Scientist: The target is a helix-turn-helix domain-containing protein from Francisella, possibly just one domain of it, and the binder is an 86-residue minibinder.

Target sequence: MTHRHLTLSNRYCIEELLKLGYSTLQISKKIGYSETTIKKELSRNSIKGKYDADTAQKLYESRRSSNNHKLSDR

Starting design: MRTILLIVIIPGRPPAIVNIPYDDARSALSSLVSDDDDDDDDERDIKLFFLVIDDDDDSLNPMTETGPITKAQLLEKLDRFLEKYQ

Structure prediction before any mutation:
């Protein structure tokens, strides 16, 4: 694949590394993504400035679903 | 002291996340991946991620497991990872 998305495992790593006080640069090096990718993940998938891996995964998946004009859940 | 962050994702179970000393890592992983029927030869779809936590934060690469893997294979990967770091 030419583009890879953060996995659920990656999101748990991000959450735990943030709890330990690691910077976005350090996190990027640890999990093998660009710092820009980490920053974008935190910007898009945090709630009230708090990053939770399960919530972030759900937000990511919801954003993908909304791009598909899905209205059947009502 | 160096520790290791273990993240174990098994379908149908809550994620298991522990940050523990190296000496405890193997026993912890064994416990996390055990189920009702502990068969070391049973292949399971387990996602595993290791990360060394210390001041030299780029010294070891994380590991991710996809697809079926046995408990014995998973523990062996952990053992080799820890040995390489030490």
């Amino acid at each position: 694949m030419t583009h890879r998305h953060l996995t659920l495992s990656n999101r748990y790593c991000i959450e735990e590394l943030l709890k330990l006080g690691y910077s976005t640069l350090q996190i990027s090096k640890k999990i093998g993504y660009s710092e820009t990718t980490i920053k974008k993940e935190l910007s898009r998938n945090s709630i009230k400035g708090k990053y939770d891996a399960d919530t972030a995964q759900k937000l990511y998946e919801s954003r993908r679903s909304s791009n598909n004009h899905k209205l059947s859940d009502r | 002291m160096r520790t290791i962050l273990l993240i174990v994702i098994i379908p149908g179970r809550p994620p298991a996340i522990v940050n523990i000393p190296y000496d405890d890592a193997r026993s912890a992983l064994s416990s996390l991946v055990s189920d009702d029927d502990d068969d070391d030869d049973d292949e399971r779809d387990i996602k595993l991620f290791f990360l060394v936590i210390d001041d030299d934060d780029d010294s070891l690469n994380p590991m991710t497991e996809t697809g079926p893997i046995t408990k014995a294979q998973l523990l062996e990967k952990l053992d080799r990872f820890l040995e390489k770091y030490q």

How does the binder sit?

Colleague: All structures and outcomes here are computed, not measured. The binder lays its strands against the target's helices. Its L5, I7, I9, P15 and I17 cover the target's L8, Y12, C13 and E16. On strand 3, its F49, L51 and I53 meet the target's C13, L17, L20 and K30, while its loop residues D57 and D58 reach the target's Q26, K29 and K30.

Scientist: What happens with L5→K, L51→N, V52→Q and D57→W in the binder?

Colleague: The candidate ranks worse and is dropped. No reliable pose emerges, so its new contacts are unknown. Binder L5 lay against target E16, and L51 against target L17 and K30, while V52's backbone and D57 made hydrogen bonds. Replacing two interface leucines with polar residues may cost hydrophobic contact, but the four changes cannot be separated.

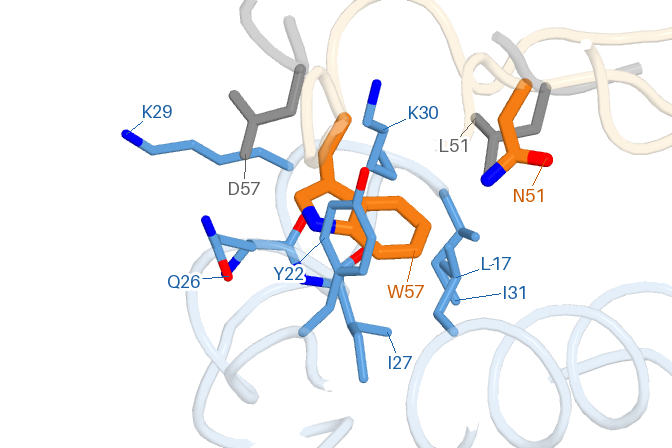
D57→W and L51→N, laid onto the earlier pose near target L17, Q26 and K30, with old side chains gray, new ones orange and target residues blue. Throughout, dashed lines are the polar contacts of just the one model drawn; the text counts only contacts that most of the models share.

Scientist: And F49→N alone, on strand 3?

Colleague: It is predicted to be tolerated, ranking about level with the start, which we keep. Asparagine touches target C13 as phenylalanine did, so the aromatic ring seems dispensable.

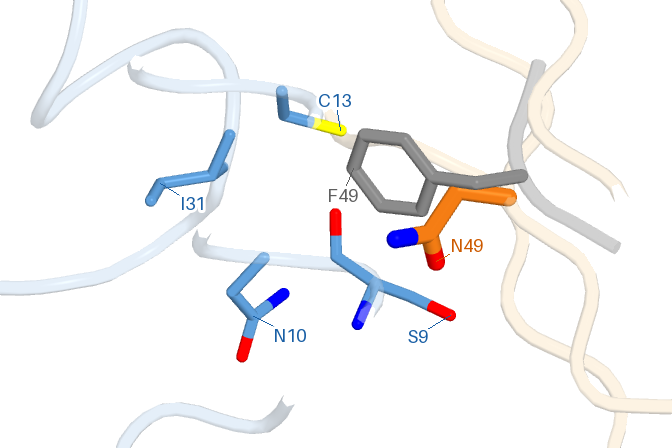
F49→N beside target S9, N10, C13 and I31.

Scientist: What about I17→V, K47→E and T64→S?

Colleague: Together they are predicted to strengthen binding, giving a new best design so far. Binder K47, on strand 3, had no lasting contact, whereas glutamate hydrogen-bonds to target T7 and S9, including the S9 backbone. A carboxylate suits the hydroxyls and exposed amides at the start of a helix, a plausible explanation, though this change is not isolated. Binder V17 still meets target Y12 and E16, and position 64 stays clear of the target.

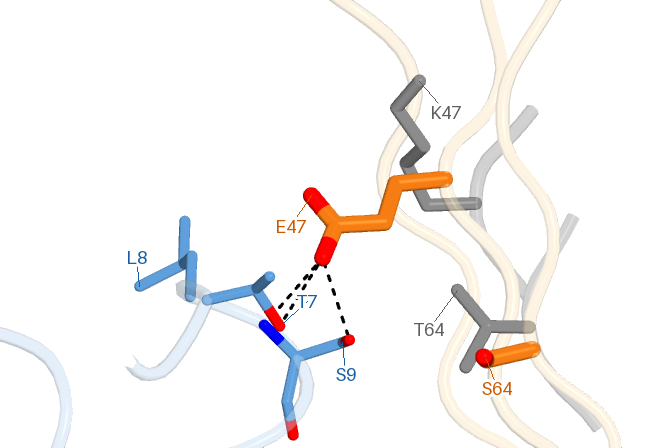
K47→E and T64→S, with target T7, L8 and S9.

Scientist: On that background, how does I53→W do?

Colleague: It is a large predicted loss and is not kept. Binder I53 rested on target L20, and with tryptophan the complex has no dependable pose. The bulky ring may be hard to accommodate in this design, but no contacts are available to confirm that.

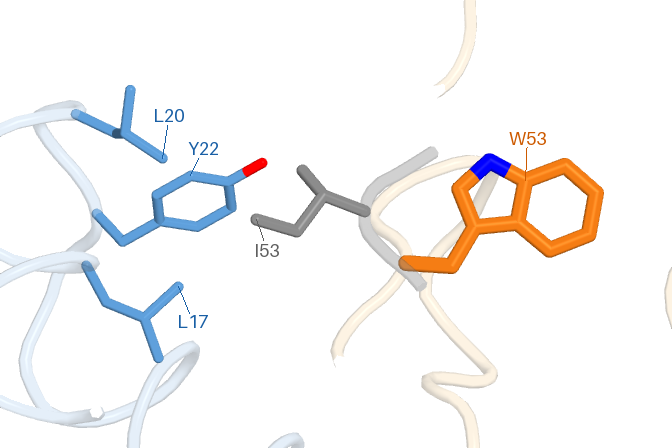
I53→W near target L17, L20 and Y22.

Scientist: Suppose we make L5→Y, L51→I and D58→Y.

Colleague: That ranks far worse, so we discard it. Binder L5 covered target C13 and E16, L51 met target L17 and K30, and D58 only grazed target K30. The new pose is uncertain. A larger ring or altered branching could disturb the fit between strands and helix, though no single change can be blamed.

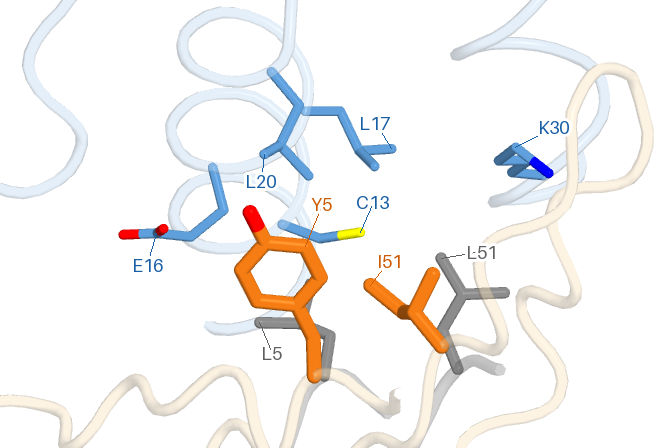
L51→I and L5→Y, laid onto the earlier pose beside target C13, E16, L17 and K30.

Scientist: How about P15→F, V17→L and D57→S?

Colleague: These are predicted to destabilize the complex severely and are left behind. Binder P15, in a loop, and V17, on strand 2, both leaned on target Y12, while D57 brushed target K30. Enlarging both neighbours of that tyrosine might crowd it, but without a trustworthy pose that remains a guess.

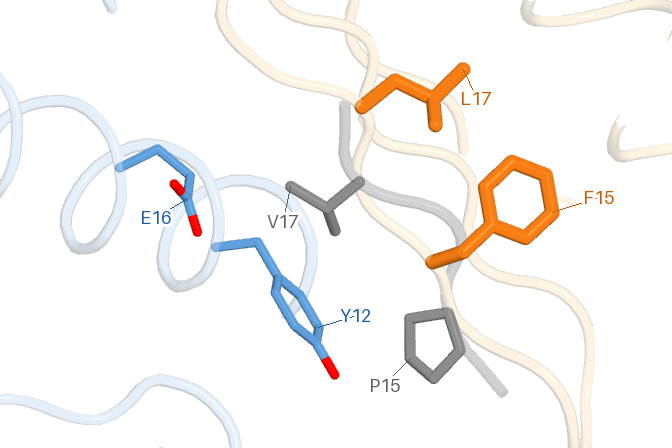
V17→L and P15→F around target Y12 and E16.

Scientist: What does the loop change P62→M do?

Colleague: The ranking is essentially unchanged, and proline stays. It sat against target K30, whereas methionine only skims target K30 and I31. The longer side chain apparently finds little to hold.

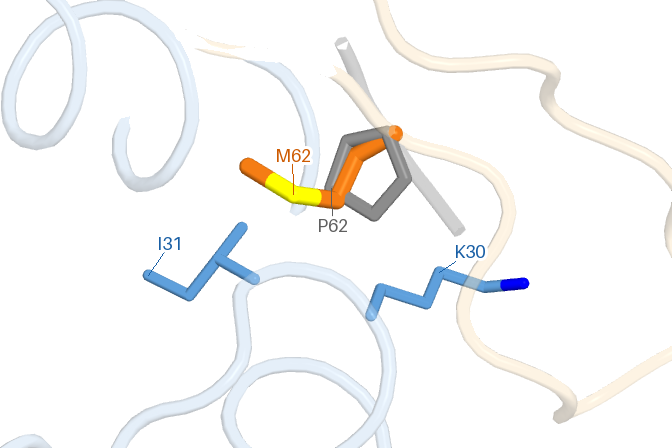
P62→M near target K30 and I31.

Scientist: Take V18→I, D36→L, F49→N and L60→S together.

Colleague: This candidate ranks better and becomes the best design so far. Binder N49 gives up phenylalanine's contact with target I31, keeps C13 and adds a hydrogen bond to target S9. Binder S60 now grazes target K29, K30 and I31, while positions 18 and 36 stay off the interface. Binder E47 also gains a bond to the target's L8 backbone. Since F49→N alone was neutral earlier, the gain may depend on its companions or on the presence of E47.

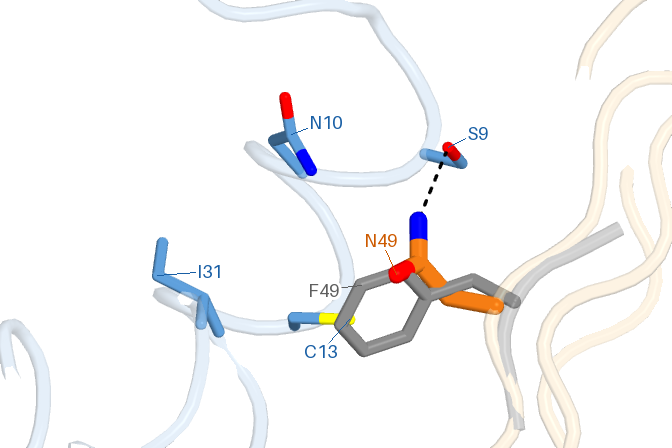
F49→N with target S9, N10, C13 and I31.

Scientist: What comes of L5→K, L51→K, D57→E and S64→N?

Colleague: The set is predicted to be highly damaging, and none of it carries forward. Binder L5 and L51 covered target C13, E16 and L17, D57 formed a salt bridge with target K30, and S64 lightly touched target N10. No credible pose remains. Lysine could in principle pair with target E16, but two charges replacing leucines probably suit this largely nonpolar patch poorly.

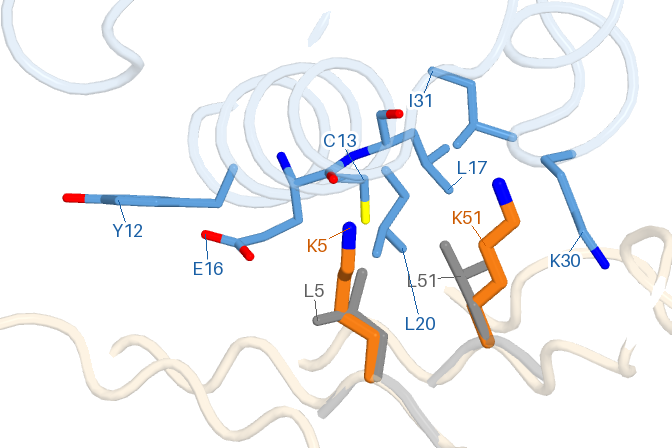
L5→K and L51→K, laid onto the earlier pose near target C13, E16, L17 and K30.

Scientist: And Y22→F, I53→W and Y85→N in the binder?

Colleague: They bring a predicted gain, and we carry all three forward. Where binder I53 touched target L20, W53 lies against target L17, Y22 and K30 and hydrogen-bonds to that tyrosine. Tryptophan offers both a broad nonpolar face and an NH donor. Binder positions 22 and 85, both in helices, make no lasting target contact. The same tryptophan fared badly before, so its value seems to depend on the rest of the binder, although the contacts do not reveal how.

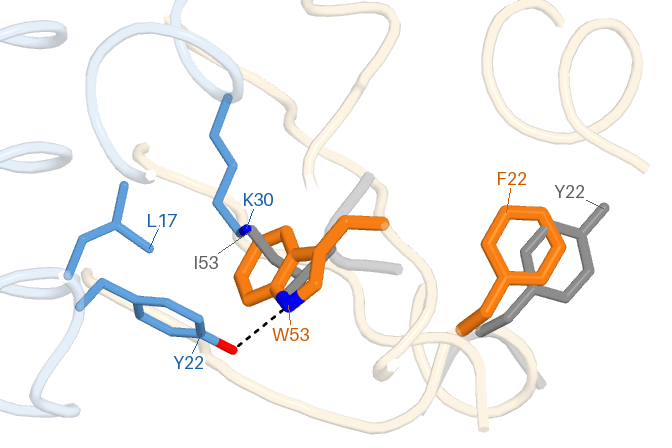
I53→W and binder Y22→F, with the old binder laid onto the new pose beside target L17, Y22 and K30.

Scientist: Where do P15→L, L51→G and D58→G leave us?

Colleague: With sharply weaker predicted binding, so the best design so far stands. Binder P15 met target Y12, L51 met target C13 and I31, and D58 hydrogen-bonded to target Q26. The variant cannot be placed with confidence. Glycine removes those last two side chains and loosens the backbone, and either effect could contribute.

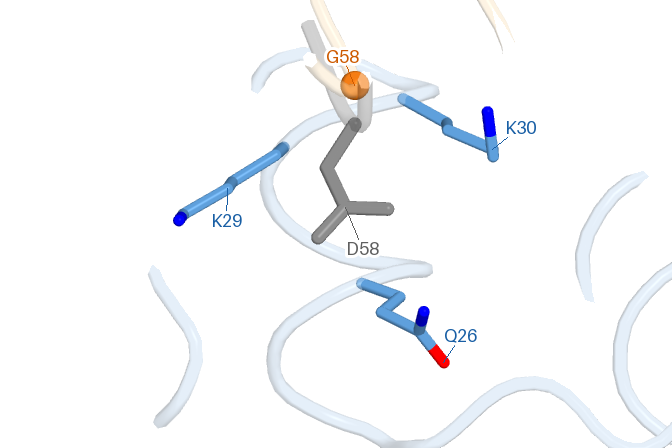
D58→G near target Q26, K29 and K30.

Scientist: What if we make only W53→Q?

Colleague: It ranks worse, so tryptophan stays. Glutamine still hydrogen-bonds to target Y22 and adds backbone bonds, but it rests on target L20 and Y22, giving up the ring's packing against L17 and K30. Binder E47 also loses its bond to target T7. In this background, hydrogen bonds apparently cannot replace the broad aromatic surface.

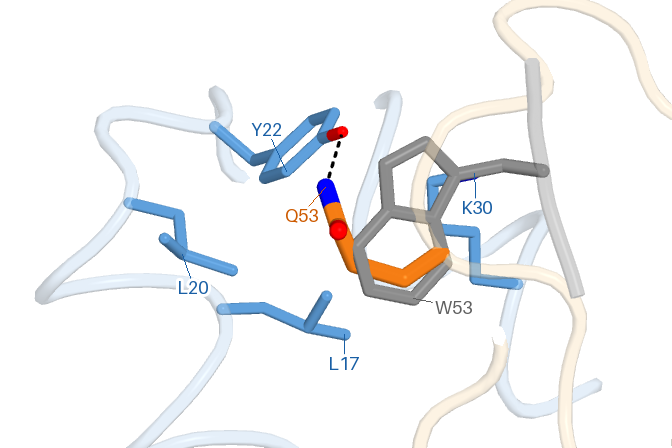
W53→Q, with the old binder laid onto the new pose beside target L17, L20, Y22 and K30.

Scientist: How does N49→K fare?

Colleague: It is predicted to weaken binding and is not adopted. Lysine keeps the contact with target C13 but trades asparagine's hydrogen bond to target S9 for one to N10. Binder E47 no longer rests on target L8. Phenylalanine did about as well as asparagine earlier, so lysine's charge or flexibility may matter more than the lost bond.

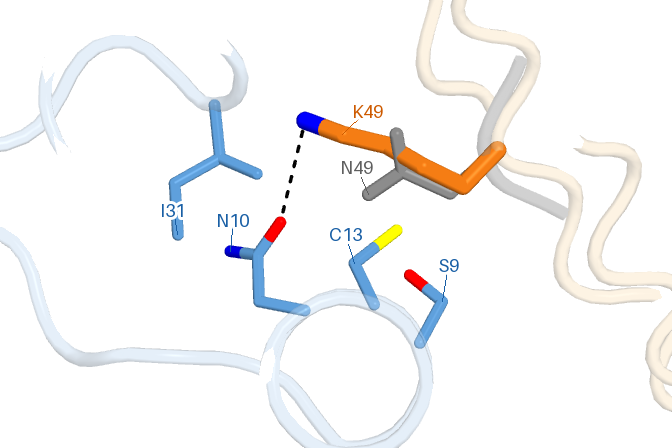
N49→K among target S9, N10, C13 and I31.

Scientist: Consider L48→V, W53→I and D58→G.

Colleague: The result is a predicted loss, and we keep none of them. Isoleucine at binder position 53 touches only target L20, and G58 loses aspartate's hold on target Q26 and K29. Position 48 grazes target S9 either way. A new salt bridge from binder D55 to target K30 apparently does not compensate.

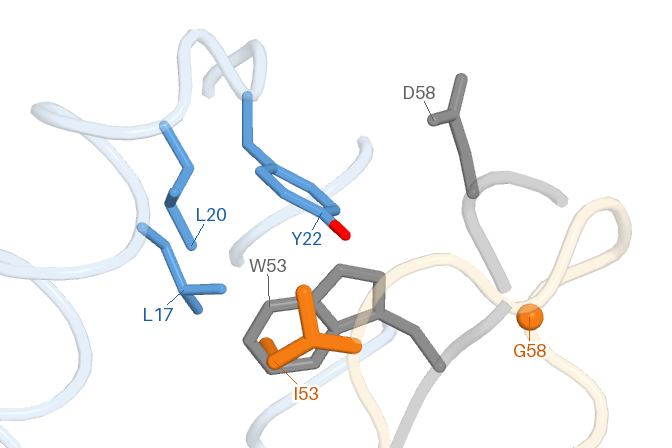
W53→I and D58→G, with the old binder laid onto the new pose near target L17, L20 and Y22.

Scientist: What about A16→I, L36→A, L48→P and W53→I?

Colleague: This candidate ranks much worse and is set aside, with no convincing pose. Binder positions 16 and 36 had no stable target contact, and L48 had very little. Besides the removal of tryptophan, proline at 48 eliminates a backbone NH and could distort strand 3 between E47 and N49, though the causes cannot be untangled.

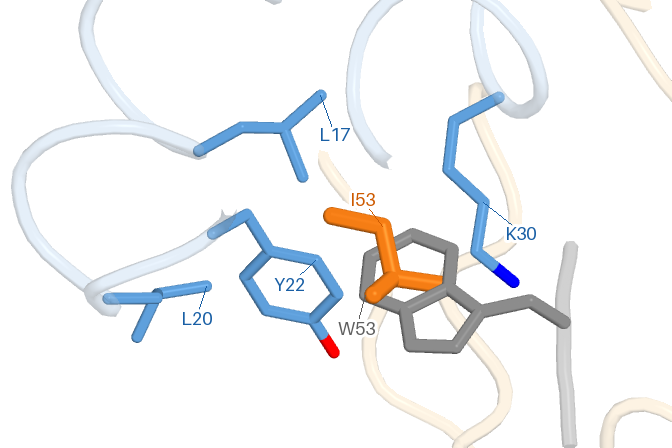
W53→I near target L17, L20, Y22 and K30.

Scientist: What does I9→L do on strand 1?

Colleague: It is predicted to be advantageous and gives the new best design so far. Both side chains sit against target L8, S9 and Y12, so the contacts do not explain the difference. Leucine's branching may simply fit that surface better.

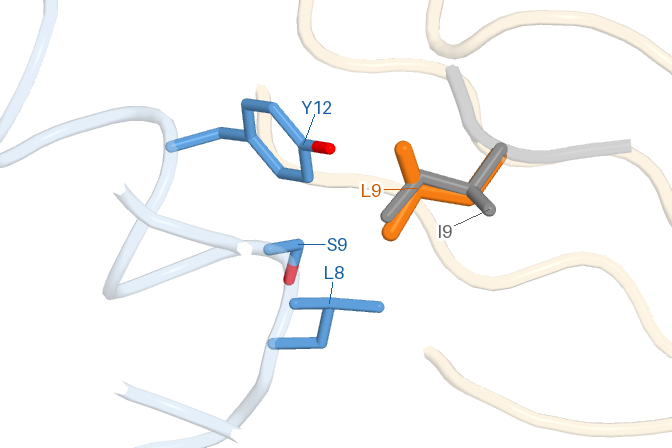
I9→L against target L8, S9 and Y12.

Scientist: And L9→D at the same position?

Colleague: That is a large predicted loss, so leucine stays. Aspartate only brushes target L8 and loses S9 and Y12. Binder E47's bond to the target's L8 backbone and D58's bond to target Q26 also disappear. A short, charged side chain probably cannot cover the nonpolar surface that isoleucine and leucine both reach.

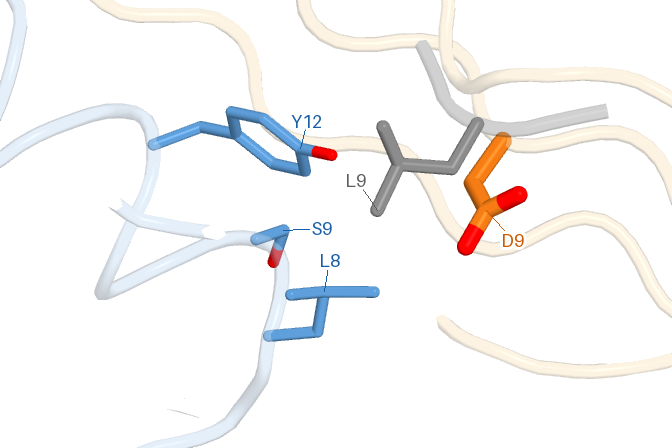
L9→D beside target L8, S9 and Y12.

Scientist: Which design comes out best overall?

Colleague: The one that adds I9→L to the earlier retained changes. It ranks far better than the start, and its predicted interface is confident.

Final design: MRTILLIVLIPGRPPAVINIPFDDARSALSSLVSDLDDDDDDERDIELNFLVWDDDDDSSNPMSETGPITKAQLLEKLDRFLEKNQ

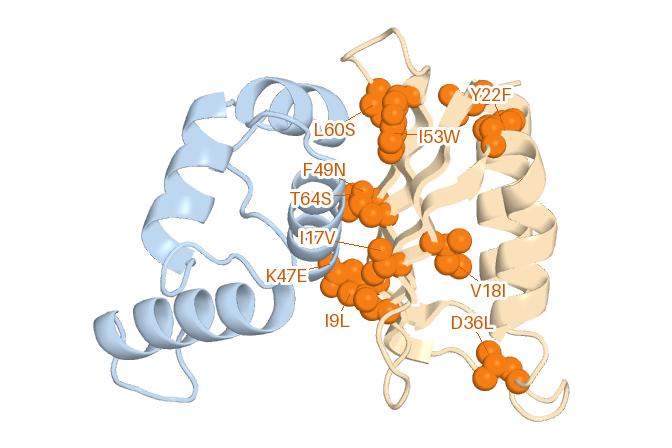
The whole final complex, with the target pale blue, the binder pale orange and side chains that differ from the start as orange spheres.

Scientist: So what does this target want from a binder?

Colleague: The predictions favor nonpolar cover for the target's L8, Y12, C13 and I31, supplied by binder L5, I7, L9, P15, V17 and L51. The clearest evidence is at position 9, where leucine beats isoleucine and aspartate is strongly disfavored.

Near target T7 and S9, they favor hydrogen-bonding partners, namely binder E47 and N49, although E47 arrives only alongside other changes. At the other end, binder W53 spans target L17, Y22 and K30, but is favored only in the later background. Binder D58 and S60 add hydrogen bonds to target Q26 and K30.

They argue against aspartate at binder position 9, lysine at 49 and glutamine in place of W53. Less certainly, because the changes come in groups, they disfavor replacing L5 or L51, enlarging P15 and V17, removing D58's side chain, and putting proline into strand 3.